# Nanobody substitutions against a bacterial DUF559 domain-containing protein

Target, a bacterial DUF559 domain-containing protein: MTQLYNKDSEKEKRRLLRQNITKCETLLWEKLRDRQLENCKFRRQYSVDKFVIDFYSPELRLAIEIDGESHFEKGAVEYDKARQEFIESAKITFIRFTNNDVYGNFSGVLESIAEKIRELRE

Starting nanobody binder, numbered sequentially: QVQLVETGGGLVQAGGSLRLSCATSGFTVSNYPVGWYRQAPGKERELVASISVVGITEYADSVKGRFTISRDNAKNTISLEMNSLKPDDTAVYYCNIELYYFTGEENWGQGTQVTVSS

In silico complex, binder last:
């Protein structure tokens, strides 16, 4: 009983998180597109090998992702390991934000990206 | 490459306090959400506290109000202030970036033991 109920609740939670991820990605893209942030070109949903990166700058090898899953859920670790191993081999700098970062401190998200762009350009 | 060294654990009476510290190298702590995990015997490792790139903190329900995570980006360190400790908090505590392994190797440190006696 309890185990089955918890599984159904987790499915619904994951669905709502994905919906919020899409909205958060749209919000961020509206500020990244057209070189709006530090004159840096980003591509959306960029495919590298078998992996897709939410936002990627080829100039800087800078990847940005918004993770909609709760920090307290496990289950993506094996997939994340494979992605991280590939990203490291390609020397990609990676920044990861959450839905809460975008909704709760969007200006901080933009400033963190801007600072990283400036660092990578040195 | 990535190194994580946890310190500050020990034996403490229920109701007591401890402060854990994590020295990190091989990555820039300010680029990643980072967290403290714990693993009790016979249980899976669980995230108990996290702090995002922009400073938003989250806590497991079992530690809310008692634990405080912080980060010092200049020193590349992560801290966990633990107050009002309970026997159920007994575990080995680990720090890590929340979502990734960098090298394809396990990059967990040895952890620091926290034992809370009643």
């Amino acid at each position: 009983m309890t185990q089955l109920y918890n599984k159904d609740s987790e499915k619904e939670k994951r669905r709502l998180l994905r919906q919020n991820i899409t909205k958060c990605e749209t919000l961020l893209w509206e500020k990244l597109r057209d070189r709006q942030l530090e004159n840096c070109k980003f591509r959306r949903q960029y495919s590298v090998d078998k992996f897709v990166i939410d936002f990627y700058s080829p100039e800087l090898r800078l990847a940005i992702e918004i993770d909609g899953e709760s920090h307290f859920e496990k289950g993506a670790v094996e997939y994340d390991k494979a992605r991280q191993e590939f990203i490291e081999s390609a020397k990609i700098t990676f920044i990861r934000f959450t839905n809460n970062d975008v909704y709760g401190n969007f200006s901080g998200v933009l400033e963190s990206i801007a600072e990283k762009i400036r660092e990578l350009r040195e | 490459q990535v190194q994580l060294v946890e310190t500050g654990g020990g034996l403490v009476q229920a109701g007591g306090s401890l402060r854990l510290s994590c020295a990190t190298s091989g990555f820039t702590v300010s680029n990643y959400p980072v967290g403290w995990y714990r693993q009790a015997p016979g249980k899976e490792r669980e995230l108990v506290a996290s702090i995002s790139v922009v400073g938003i903190t989250e806590y497991a329900d079992s530690v809310k109000g008692r634990f405080t995570i912080s980060r010092d980006n200049a020193k590349n360190t992560i801290s966990l202030e633990m107050n009002s400790l309970k026997p159920d908090d007994t575990a080995v505590y680990y720090c890590n970036i929340e979502l990734y392994y960098f090298t394809g190797e396990e990059n967990w440190g040895q952890g620091t033991q926290v034992t809370v006696s009643s």

All structures and effects described here are a model's predictions, plausible but untested by experiment.

## Step 1

The starting binder served as template for V to R at position 54 and Y to F at position 59, both in CDR2. V54 lay against target F97, D101, N105, G108 and V109, while Y59 grazed target F72.

Introducing the pair greatly decreased predicted affinity, and the template was kept. No reliable pose emerged. A long, charged arginine probably suited the partly hydrophobic site poorly, although its effect was not isolated.

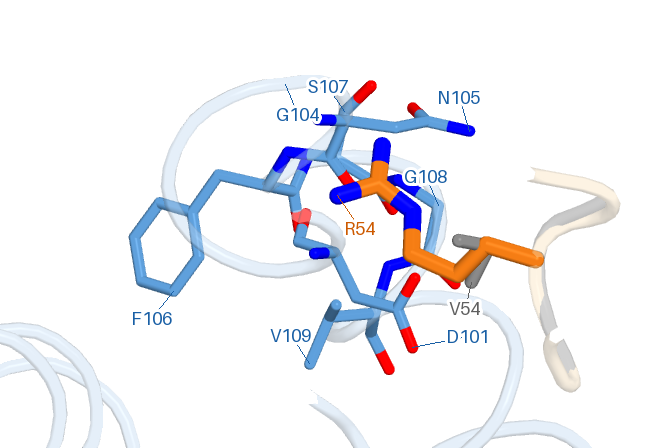
V to R at position 54, overlaid on the template's pose near target D101, N105, G108 and V109, with the old side chain gray, the new one orange and target residues blue. Throughout, dashed lines are the polar contacts of just the one model drawn; some don't hold up in repeat predictions, and the text doesn't count them.

## Step 2

The substitutions were S to T at position 52 in CDR2 and, in CDR3, Y to G at position 100 and F to L at position 102. S52 hydrogen-bonded to target D101, Y100 rested on target Q84 and R96, and F102 brushed Q84.

Per the model, these probably boosted affinity, and the variant became the template. T52 kept the hydrogen bond and added packing against D101, while G100 and L102 made only faint contact. The pose shifted, and binder L47 and E58 lost their packing around target H71 and F72. Threonine's extra methyl or a more flexible CDR3 may have helped.

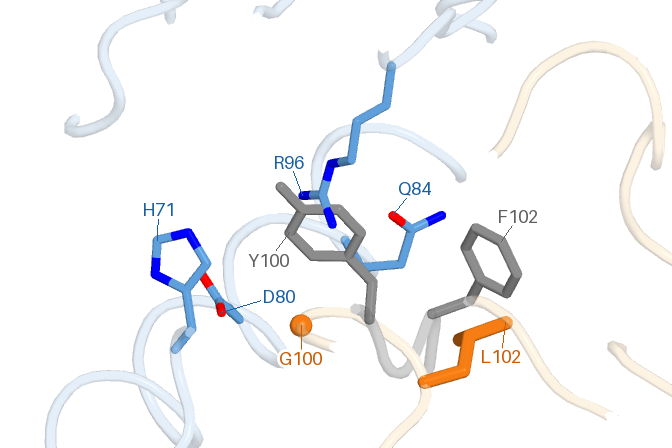
Y to G at position 100 and F to L at position 102, near target H71, D80, Q84 and R96.

## Step 3

The only substitution was V to P at position 54. Besides its packing, V54 made a backbone hydrogen bond to target N105.

The proline variant was predicted to bind more tightly and became the template. P54 still met target F97, D101 and G108, with less contact overall. The ring may have stiffened CDR2 in a favorable shape while remaining compact and nonpolar.

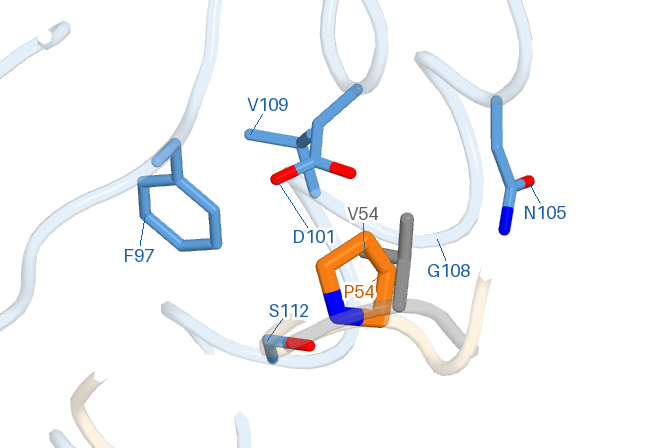
V to P at position 54, near target F97, D101, N105 and G108.

## Step 4

CDR2 received V to Y at position 53 and I to R at position 56. V53 sat against target I95 and F97, and I56 against target N105.

With both, the binder was expected to bind far less avidly, so neither was kept. The model could not place it reliably. Tyrosine may have been too large for the hydrophobic strand surface, but the arginine could also have been responsible.

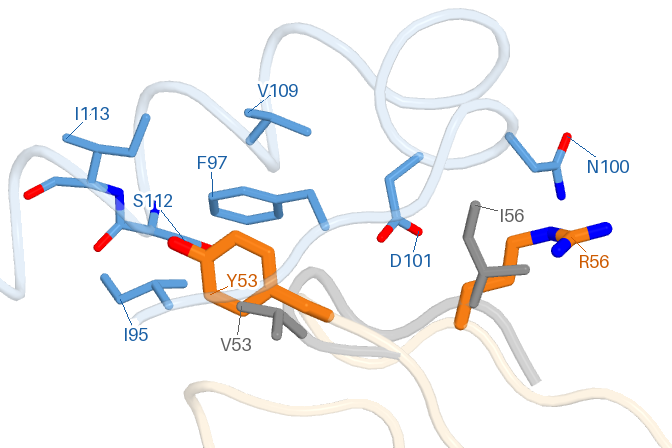
V to Y at position 53 and I to R at position 56, overlaid on the template's pose near target I95, F97 and D101.

## Step 5

This step combined T to S at position 52 with V to T at position 53. T52 hydrogen-bonded to target D101, and V53 covered target I95 and F97.

Introducing them sharply decreased predicted affinity, and the template stood. No dependable pose was found. Serine had been tolerated in the starting binder, so the likelier cause was threonine's hydroxyl facing hydrophobic target side chains.

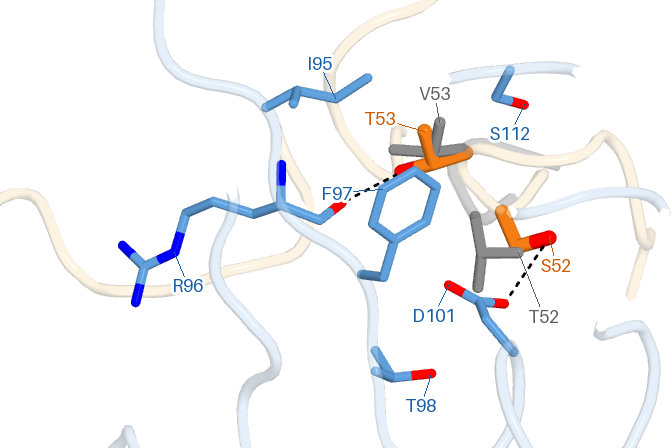
T to S at position 52 and V to T at position 53, near target I95, F97 and D101.

## Step 6

CDR3 received E to D at position 98 and L to M at position 99. E98 had no persistent contact, and L99 skimmed target D67, E69 and R96.

Per the model, the pair probably raised affinity, and both were carried forward. D98 formed a salt bridge with target R96, M99 remained marginal, and binder E106 lost its bridge to target K81. The shorter acid may have placed its charge better, although it was not tested alone.

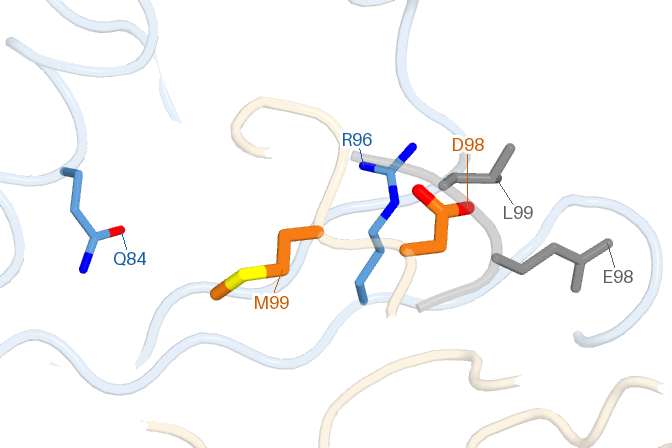
E to D at position 98 and L to M at position 99, near target Q84 and R96.

## Step 7

The substitutions were P to V at position 54, Y to S at position 101 and T to L at position 103. P54 met target F97, D101 and G108, Y101 leaned on target D80, and T103 had no stable contact.

This variant was predicted to bind much more loosely and was discarded. The pose moved, S101 lost the D80 contact, and L103 found no partner. V54 regained its wider contacts, but step 3 had favored proline, so the reversion probably contributed.

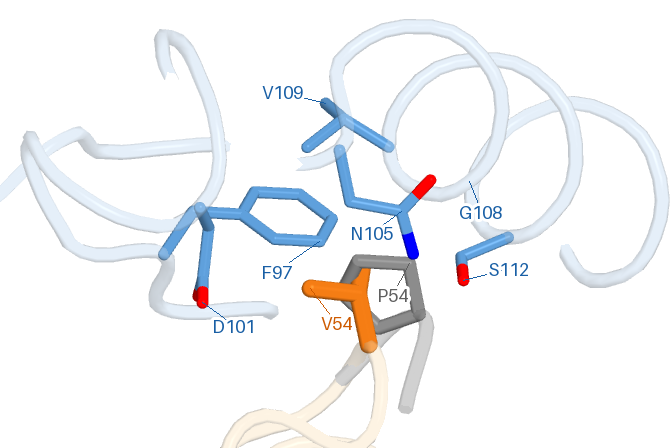
P to V at position 54, near target F97, D101, G108 and V109.

## Step 8

Y to V at position 32 in CDR1 accompanied L to Q at position 102. Y32 lay against target F94, while L102 just reached target H71.

With these, the binder was expected to bind less avidly, and the template was retained. V32 lost F94, and Q102 only brushed target H71 and V77. Binder M99 gained packing against target R96, but D98 lost its salt bridge there. Losing the aromatic contact and the bridge plausibly explained the decline.

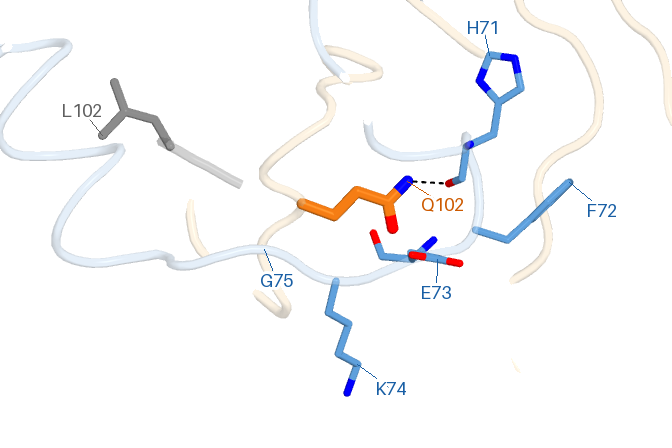
L to Q at position 102, near target H71 and F72.

## Step 9

CDR3 received D to Y at position 98 and G to Q at position 100. D98 paired with target R96, and G100 lightly touched target H71 and R96.

Introducing both greatly decreased predicted affinity, so neither was adopted. Y98 made no lasting contact and Q100 grazed target G68, although binder Y32 gained a hydrogen bond to target Q84. Removing the charge pair was a likely cost, perhaps compounded by losing glycine's flexibility.

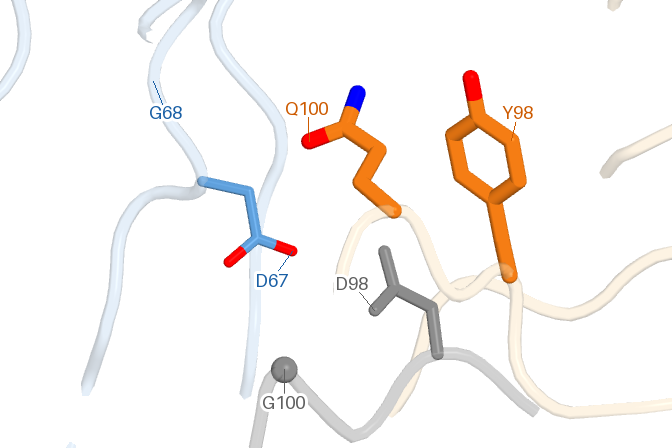
D to Y at position 98 and G to Q at position 100, near target D67 and G68.

## Step 10

The substitutions, both in CDR3, were Y to N at position 101 and E to R at position 106. Y101 rested on target D80, while E106 had no regular partner.

Per the model, these probably boosted affinity, giving a new template. N101 kept the D80 contact, and R106 remained unpaired. Binder V2 and M99 gained backbone hydrogen bonds to target E88 and R83, respectively, and binder L102 settled against target A76. The benefit therefore seemed indirect, perhaps from better seating along the target helix.

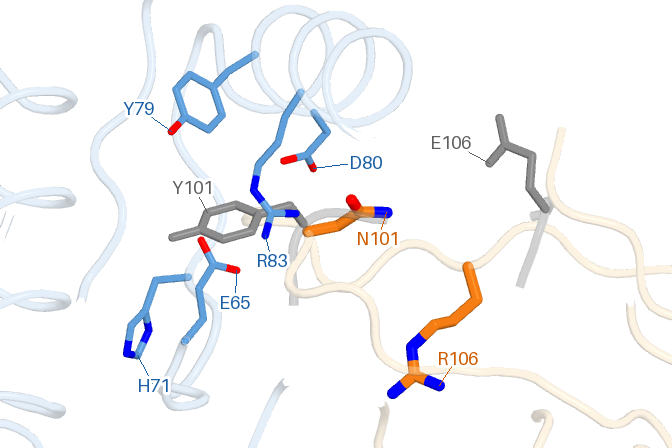
Y to N at position 101 and E to R at position 106, near target H71, Y79, D80 and R83.

## Step 11

T to L at position 52 was paired with V to L at position 53. T52 hydrogen-bonded to target D101, and V53 contacted target I95 and F97.

The double leucine variant was predicted to bind far more loosely and was dropped. Its pose was unresolved. Leucine could not supply the hydroxyl at position 52, and the added bulk may have crowded both sites.

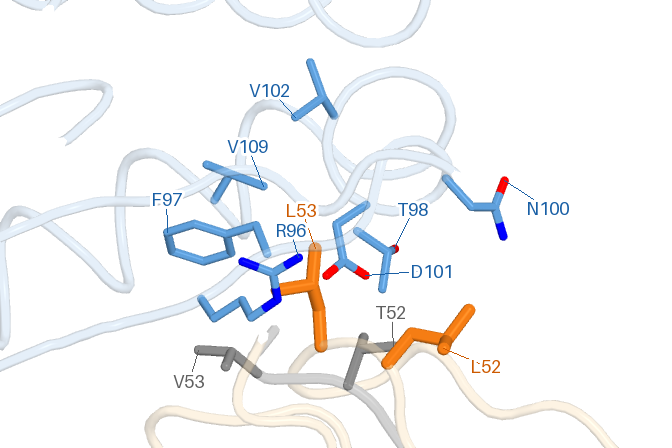
T to L at position 52 and V to L at position 53, overlaid on the template's pose near target F97, T98 and D101.

## Step 12

The single substitution was P to A at position 54, where the ring met target F97, D101 and G108.

With alanine, the binder was expected to bind much less avidly, so proline stayed. A54 made backbone hydrogen bonds to target D101 and N105 but lost F97 and G108. The pose shifted, and binder V2, Y32 and P33 lost contacts. Alanine was probably too small and too flexible to hold CDR2 in place.

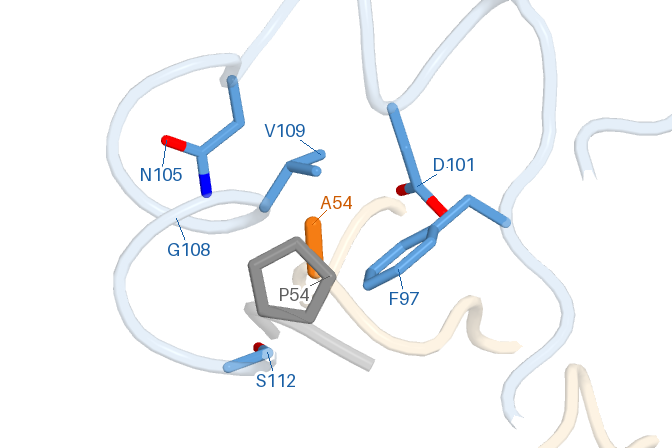
P to A at position 54, near target F97, D101, N105 and G108.

## Step 13

The substitutions were T to A at position 52, L to F at position 102 and G to K at position 104. T52 hydrogen-bonded to target D101, L102 lay against target A76 and Y79, and G104 had no consistent contact.

Introducing the three decreased predicted affinity, leaving the template unchanged. A52 lost the hydrogen bond, F102 kept A76 but lost Y79, and K104 skimmed target S70. Either loss could have accounted for the result.

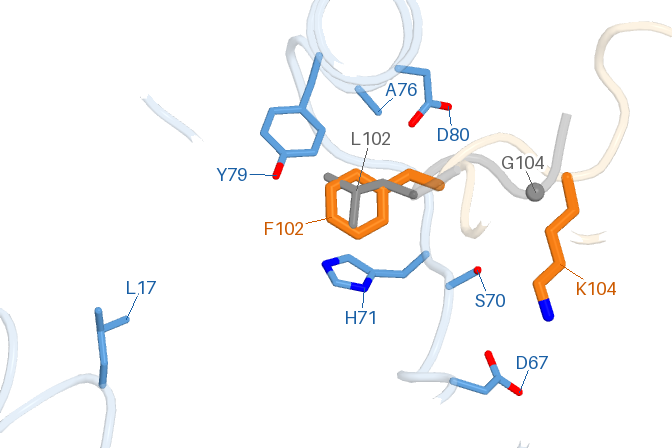
L to F at position 102 and G to K at position 104, near target S70, A76, Y79 and D80.

## Step 14

V to M at position 34 in CDR1 accompanied I to S at position 56 in CDR2. V34 made no sustained target contact, and I56 leaned on target N105.

Per the model, the pair probably increased affinity, and both entered the template. S56 hydrogen-bonded to target D101, and binder P54 now reached target V109. A small hydroxyl plausibly suited this polar edge, although an indirect effect of M34, still without a target partner, could not be excluded.

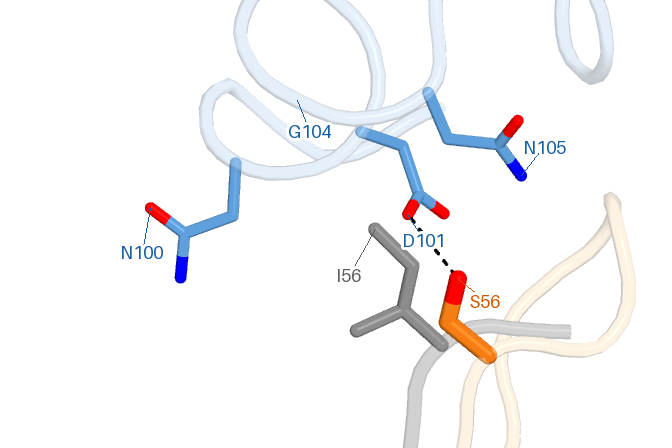
I to S at position 56, near target N100, D101 and N105.

## Step 15

The substitutions were E to L at position 58 in CDR2 and G to D at position 100. E58 grazed target N100, while binder G100 grazed target R83 and R96.

This variant was predicted to bind far more loosely and was set aside. No trustworthy pose resulted, which such faint contacts did not explain. Aspartate may have distorted CDR3 or been repelled by nearby target D67.

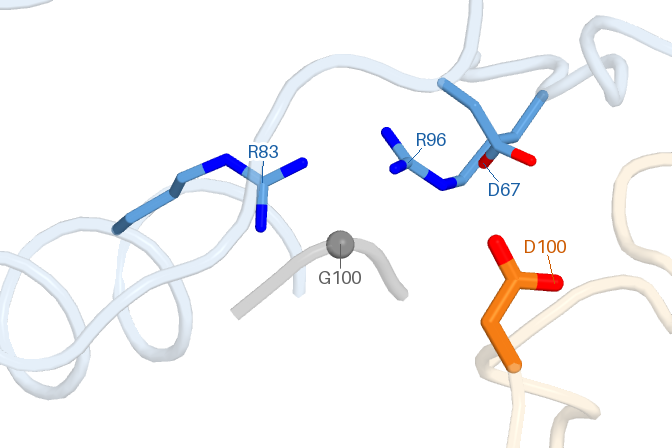
G to D at position 100, overlaid on the template's pose near target D67, R83 and R96.

## Step 16

CDR1 received S to I at position 30 and N to T at position 31. S30 had no firm contact. N31 hydrogen-bonded to target K116 and the backbones of target F94 and R96, and also lay against target I95.

With both, the binder was expected to bind far less avidly, and the template was kept. The model found no convincing pose. The shorter threonine probably could not reproduce asparagine's hydrogen bonds, although the isoleucine may have contributed.

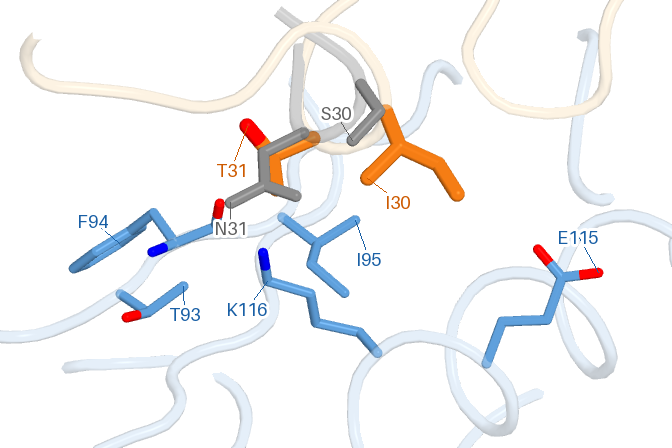
S to I at position 30 and N to T at position 31, near target F94, I95 and K116.

## Final design and target preferences

The best design came from step 14 and carried the substitutions of steps 2, 3, 6, 10 and 14. It had a confidently modelled interface and far higher predicted affinity than the starting binder.

Final sequence: QVQLVETGGGLVQAGGSLRLSCATSGFTVSNYPMGWYRQAPGKERELVASITVPGSTEYADSVKGRFTISRDNAKNTISLEMNSLKPDDTAVYYCNIDMGNLTGERNWGQGTQVTVSS

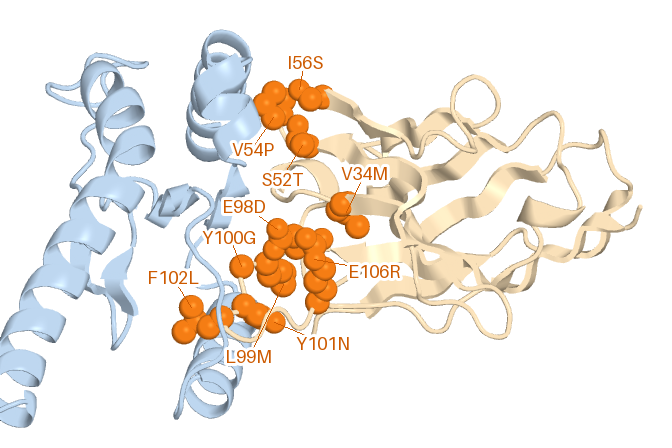
The final complex, with the target pale blue, the binder pale orange and side chains differing from the start shown as orange spheres.

Along the target strand from F94 to F97, the predictions favored a hydrogen-bonding asparagine at binder position 31, an aromatic ring at 32 and valine at 53. Binder position 54 preferred compact, rigid proline against target F97, G108 and V109. Small hydroxyl side chains at binder positions 52 and 56 suited target D101.

In CDR3, the predictions favored aspartate at 98 opposite target R96, despite the like charge of nearby target D67, and glycine at 100. Binder N101, L102 and T103 lined the target helix from A76 to D80, with L102 supplying nonpolar packing and T103 hydrogen-bonding to D80.

The predictions disfavored larger or polar residues at binder position 53, alanine or arginine at 54, losing the hydroxyl at 52 or the acid at 98, and replacing N31 or G100. Only position 54 was varied alone, so the other preferences remained inferences from combined substitutions.